# Shaping a nanobody against Pseudomonas valyl-tRNA synthetase

This site posed a mixed chemical problem: its helices placed greasy side chains beside polar ones, while its loops offered hydroxyls, exposed backbone and positive charges. A binder had to cover the nonpolar surface without stranding polar groups that would otherwise bond to water.

The target was a sequence from Pseudomonas valyl-tRNA synthetase, and the binder a 115-residue nanobody. All structures and effects here came from computation, not experiment.

Target: MRNVKITLIALALASGTTVAQGKALREGDRYMCSWGAGTAARAQELKLAGVSLYAARQKIQRYKFDKSWMRMMAMGITEQTYDSPSRLKPTAVRASFYEECVRYKLARK

Starting nanobody: QVQLQESGGGLVQPGGSLRLSCAASGSITSFRDLGWYRQPPGKQREWVATINNAGSTDYADSVKGRFAISRDNAKNTVYLQMNDLKPEDTAVYYCNASSFFSSSWGQGTQVTVSS

Numbering runs sequentially along each chain, not by an antibody scheme. Each variant was built on the current lead, the best design up to that point, and every replacement was in the nanobody.

## 1. A54D

Ala54 sat in CDR2 of the starting design, which had no reliably modelled binding position. The thing to know about A54D is that it greatly strengthened the predicted interaction, making this the current lead. Asp54 only grazed target Leu88, too little to explain the gain, although an acid may have suited a loop carrying target Arg87.

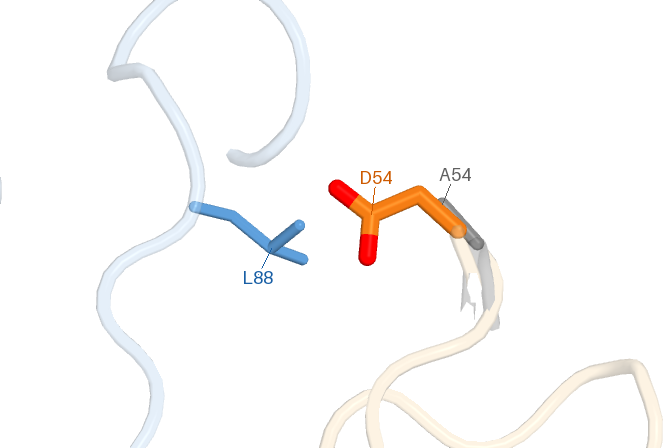
A54D near target Leu88, with the old binder overlaid on the new pose: old side chain gray, new one orange, target residues blue. Only one of the repeated predictions is pictured each time, with dashes for its possible hydrogen bonds; the description keeps to bonds found in a majority of the models.

## 2. D33F+F101V

In CDR1, Asp33 hydrogen-bonded to target Ser84; in CDR3, Phe101 lay against target Phe97, Glu100, Cys101 and Tyr104. With D33F+F101V, the nanobody was predicted to bind far less readily. No dependable pose remained. Losing either the polar bond or the broad aromatic surface could have been responsible.

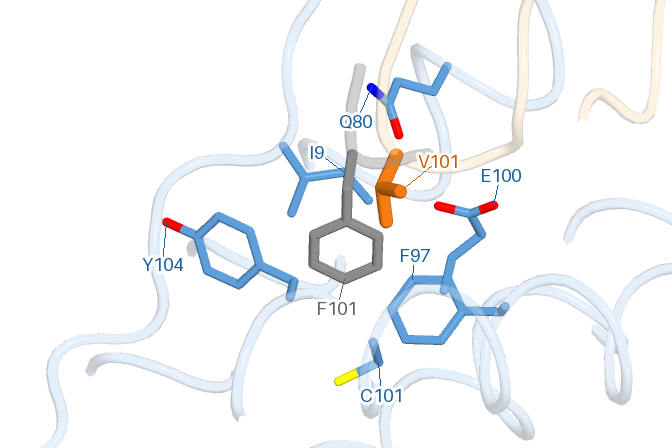
F101V overlaid on the earlier pose, near target Phe97, Glu100, Cys101 and Tyr104.

## 3. R32P+D33K

CDR1's Arg32 brushed target Gln80, Ser84 and Ser96, while Asp33 bonded to that same Ser84. R32P+D33K yielded a binder with a far weaker predicted grip than the current lead. It could not be placed with confidence. Proline restricts the backbone and lysine reversed the charge, so either might have disrupted the loop's fit.

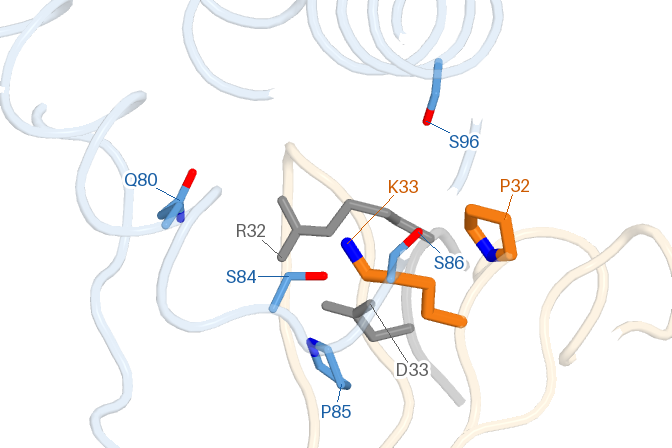
R32P+D33K overlaid on the earlier pose, near target Gln80, Ser84 and Ser96.

## 4. S56V

Ser56 in CDR2 had no consistent partner on the target. After S56V, the nanobody was expected to bind more loosely. Valine found no steady partner either, and the pose moved; the contacts did not explain the loss.

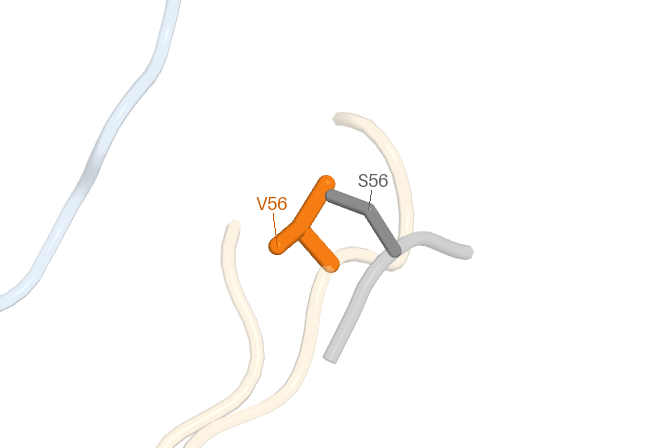
S56V, with no target residue close enough to be drawn.

## 5. D54S

Asp54 made only glancing contact with target Leu88. Carrying D54S, the modelled complex appeared less stable than the current lead, and its pose became uncertain. Since both alanine and serine fared worse here, the carboxylate's charge or reach probably mattered.

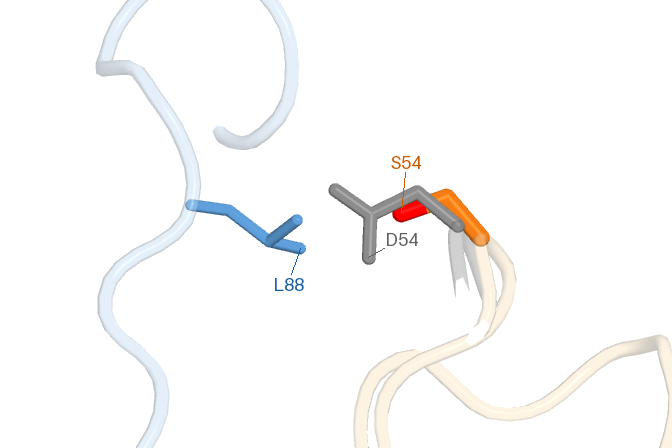
D54S overlaid on the earlier pose, near target Leu88.

## 6. T57I+F100W

Thr57 in CDR2 lacked a steady contact. Phe100 in CDR3 nestled against target Ala40, Gln80, Val93 and Phe97, with its backbone bonded to Gln80. The binder with T57I+F100W was predicted to outbind the current lead by a wide margin, and replaced it.

Trp100 kept those contacts, reached target Ile77 and Glu100, and added hydrogen bonds to Ser96 and, through its backbone, to Glu100. Ile57 merely skimmed target Pro85. As the pose shifted, binder Asn52 left target Leu88 for Ser84 and Pro85, binder Tyr37 met target Lys5, and binder Trp47 left Pro85. A larger ring bearing an NH donor plausibly suited this greasy but partly polar patch, though neither replacement was tested alone.

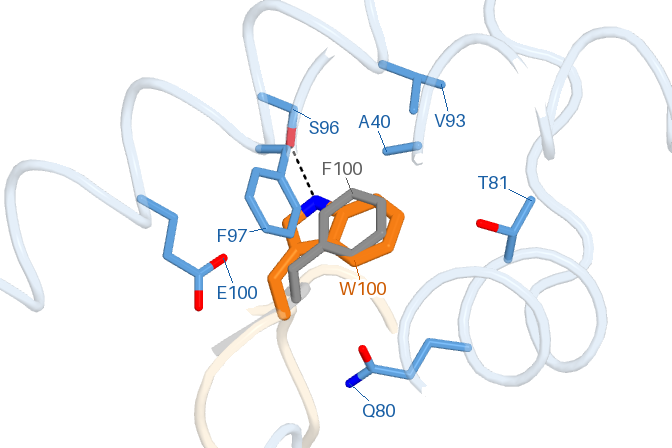
F100W among target Ala40, Gln80, Val93, Ser96, Phe97 and Glu100.

## 7. S102F

Ser102 in CDR3 lightly touched target Thr7 and Glu100. S102F weakened the predicted interaction. The new ring rested on target Tyr104, but binder Asp58 lost its packing against target Arg2, suggesting that local bulk came at a price elsewhere.

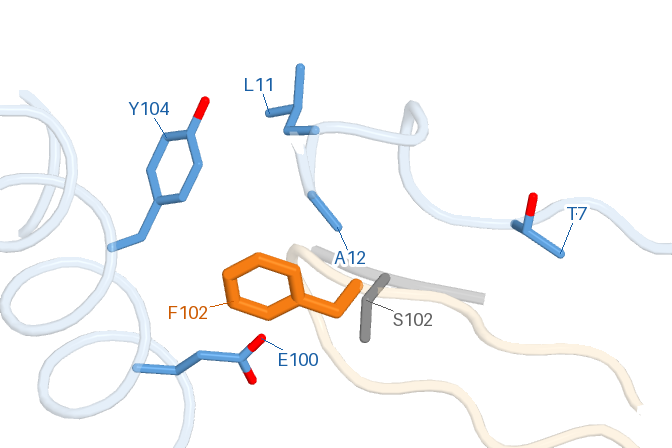
S102F near target Thr7, Glu100 and Tyr104.

## 8. S56Q+D58N

Ser56 now lay against target Pro85, and Asp58 of CDR2 formed a salt bridge with target Arg2. With S56Q+D58N, the nanobody was predicted to bind less readily. Gln56 only brushed target Ser86, Arg87 and Leu88, while Asn58 packed against Pro85. Binder Trp47 lost target Arg2, and binder Asn52 lost Ser84 and Ser86. Removing the charge pair was a plausible cause, but it was not isolated.

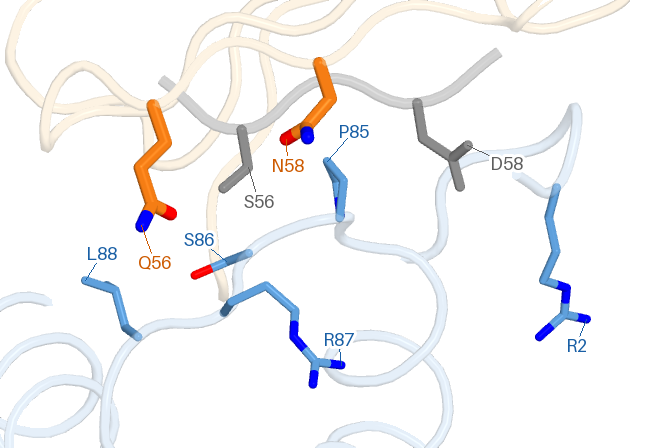
S56Q+D58N near target Arg2, Pro85, Ser86, Arg87 and Leu88.

## 9. I57L+S103Y

Ile57 skimmed target Pro85, and the backbone of CDR3's Ser103 bonded to target Thr7. I57L+S103Y yielded a binder expected to grip less firmly. Leu57 behaved like isoleucine, but Tyr103 lost the backbone bond and just grazed target Gln80. Packing on target Arg2 and Lys5 also disappeared, so the bulky ring may have displaced the target's N-terminal stretch.

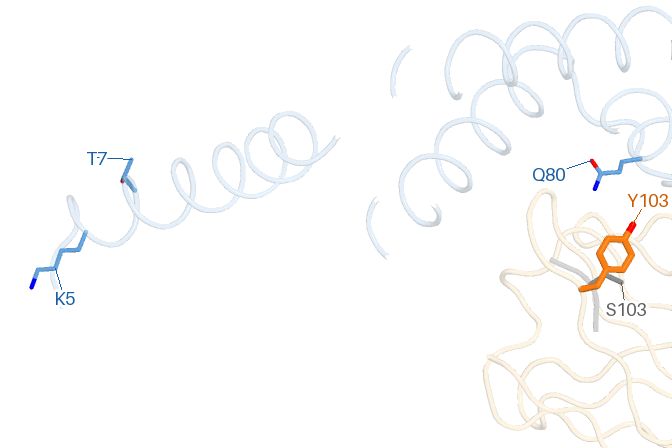
S103Y near target Lys5, Thr7 and Gln80.

## 10. N52S

Asn52 in CDR2 hydrogen-bonded to target Ser84 and packed against Pro85 and Ser86. After N52S, the nanobody was predicted to bind tighter, and it became the current lead.

Serine kept the packing but not the bond. The pose shifted, and binder Tyr37, Trp47 and Asp54 lost contacts with target Lys5, Arg2 and Ser86, respectively. Those losses could not explain an improvement; perhaps the smaller side chain let the loops fit more comfortably.

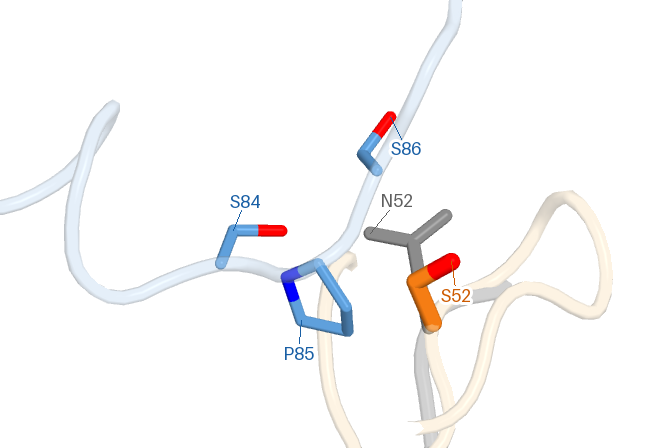
N52S beside target Ser84, Pro85 and Ser86.

## 11. S56I

Ser56 still rested on target Pro85. Carrying S56I, the modelled complex appeared about as stable as the current lead, which was retained. Isoleucine also reached target Arg87, and binder Asp54 regained its bond to target Ser86, but the extra contacts brought no clear benefit.

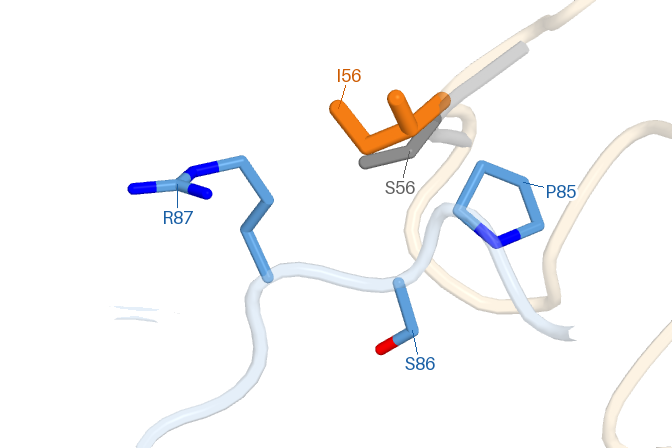
S56I beside target Pro85, Ser86 and Arg87.

## 12. R32T+S52F

Arg32 bonded to the backbone of target Gln80, despite lying near the like-charged target Lys47. Ser52 sat against target Pro85 and Ser86. The binder with R32T+S52F was predicted to underperform the current lead badly. It adopted a different pose, in which neither new residue held a steady contact. Threonine probably lacked arginine's reach, and phenylalanine may have been too large.

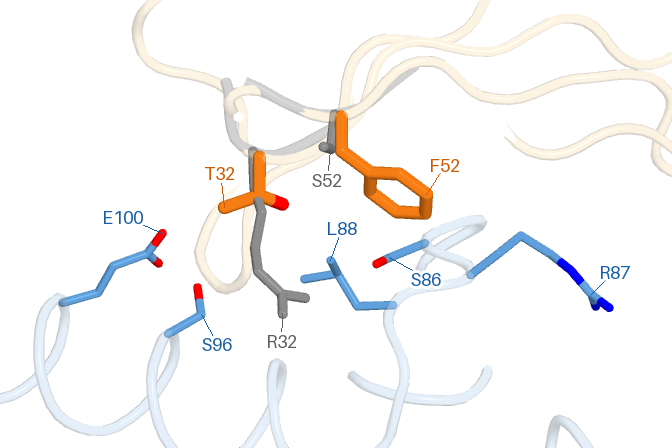
R32T+S52F, with the old binder overlaid on the new pose, showing target Ser86, Arg87, Leu88, Ser96 and Glu100.

## 13. R32L+D33L

Arg32 and Asp33 hydrogen-bonded to target Gln80 and Ser84, respectively. R32L+D33L greatly weakened the predicted interaction. Leu32 hardly reached target Ser84 and Ser96, Leu33 lay against Asp83 and Ser84, and binder Thr50 lost target Pro85 as the pose moved. Hydrocarbon side chains apparently could not substitute for the polar bonds.

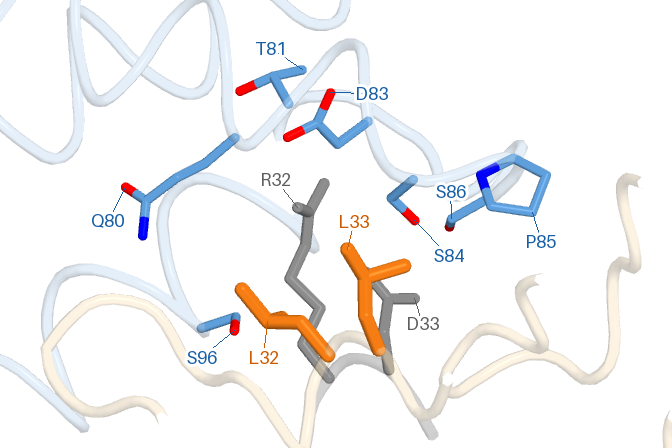
R32L+D33L near target Gln80, Asp83, Ser84 and Ser96.

## 14. N53D+S56F

Asn53 in CDR2 grazed target Leu88, and Ser56 touched target Pro85. With N53D+S56F, the nanobody was predicted to bind more readily, making it the current lead.

Phe56 covered target Pro85 and Arg87, Asp53 brushed Ser86 and Leu88, and binder Asp54 recovered its bond to Ser86. Ile56 had produced similar contacts without a gain, so the flat ring, the added negative charge near Arg87, or both may have made the difference.

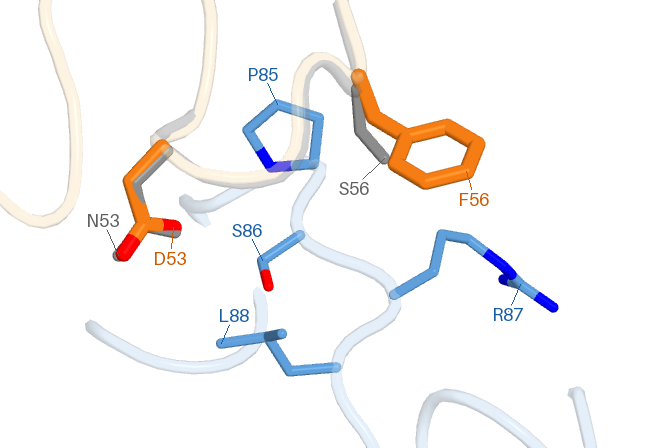
N53D+S56F, with the old binder overlaid on the new pose, beside target Pro85, Ser86, Arg87 and Leu88.

## 15. F101M

Phe101 packed against target Leu8, Phe97, Glu100, Cys101 and Tyr104, and its backbone bonded to Glu100. F101M yielded a binder with a weaker predicted grip. Methionine kept everything except Leu8, suggesting that a flexible chain filled this space less well than the ring.

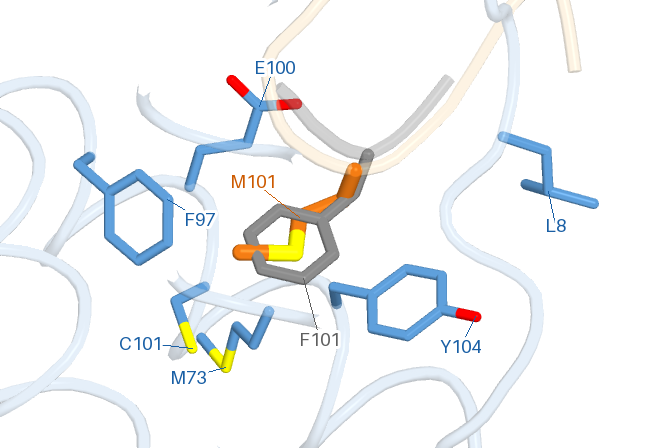
F101M among target Leu8, Phe97, Glu100, Cys101 and Tyr104.

## 16. D33W

Asp33 now formed a salt bridge with target Lys5 besides its bond to Ser84. After D33W, the nanobody was expected to bind far more loosely. Tryptophan packed against target Gln80 and Ser84, and binder Tyr37 gained target Val4, but both polar links vanished. This lone replacement implied that packing could not stand in for the carboxylate.

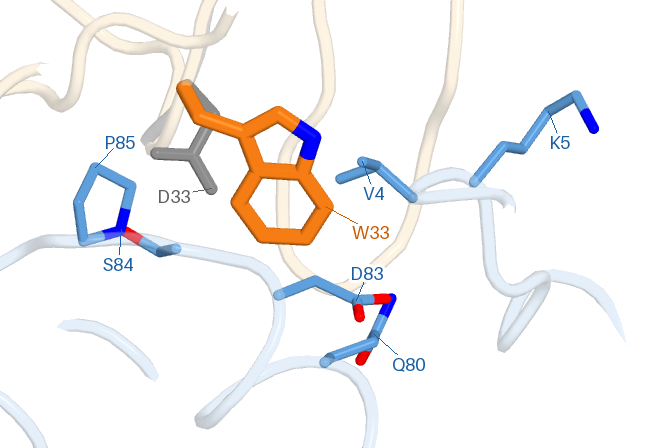
D33W near target Val4, Lys5, Gln80 and Ser84.

## 17. S99Y

Ser99 in CDR3 hydrogen-bonded to target Glu100. Carrying S99Y, the modelled complex appeared less stable than the current lead. Tyrosine leaned on the glutamate without bonding to it, probably because its hydroxyl sat too far out.

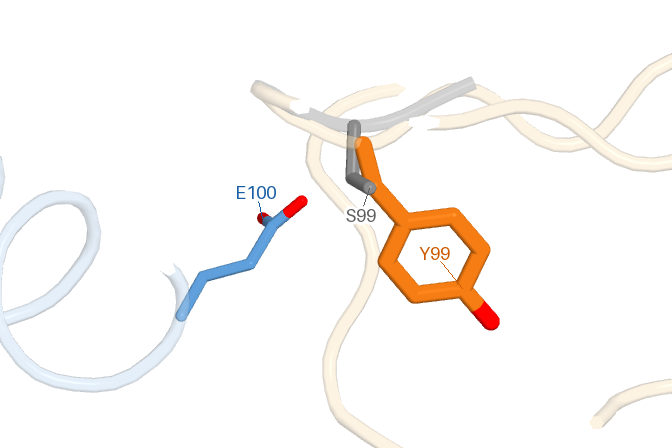
S99Y beside target Glu100.

## 18. F56Q+F101Y

Phe56 covered target Pro85 and Arg87, while Phe101 lay among target Leu8, Phe97, Glu100, Cys101 and Tyr104. The binder with F56Q+F101Y was predicted to fall far short of the current lead. The pose shifted, leaving Gln56 just touching Arg87 and Tyr101 packed only against Tyr104. Both replacements brought polar groups onto largely nonpolar contacts, and either could have been costly.

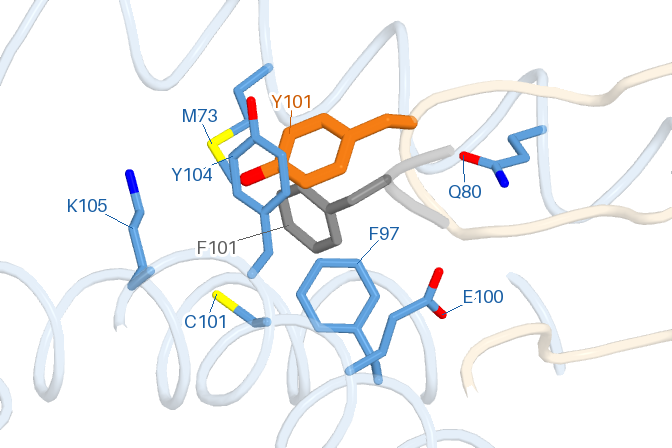
F101Y near target Phe97, Glu100, Cys101 and Tyr104.

## What this target wants

The best design was variant 14, carrying N52S+N53D+A54D+S56F+T57I+F100W. Its predicted binding was far better than the start's, with a confidently modelled interface.

Final nanobody: QVQLQESGGGLVQPGGSLRLSCAASGSITSFRDLGWYRQPPGKQREWVATISDDGFIDYADSVKGRFAISRDNAKNTVYLQMNDLKPEDTAVYYCNASSWFSSSWGQGTQVTVSS

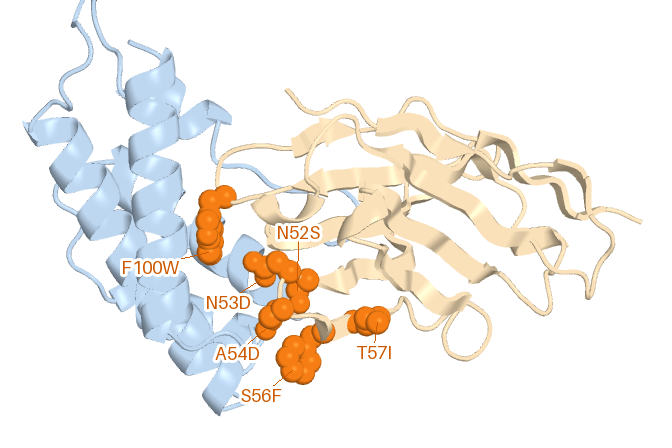
The final complex, with the target pale blue, the binder pale orange and side chains that differ from the start as orange spheres.

The predictions favored an aromatic core in CDR3: Trp100 against target Ala40, Gln80, Val93 and Phe97, with a hydrogen bond to Ser96, and Phe101 between target Leu8, Phe97 and Tyr104. Beside them, the small hydroxyl of Ser99 suited target Glu100.

Around that core, they favored well-placed polar partners. Binder Asp33 engaged target Lys5 and Ser84, while binder Asp54 bonded to target Ser86 and the backbone of Arg87 and Leu88. Binder Arg32 reached the backbone of target Gln80, and binder Asp58 paired with target Arg2, although neither was replaced alone. Against the target's Pro85 loop, the preferred combination was a small Ser52 with Phe56 and Asp53.

The predictions argued against giving up the acids at binder positions 33 and 54, trading away Phe101, or adding bulky rings at 99, 102 and, less certainly, 52 and 103.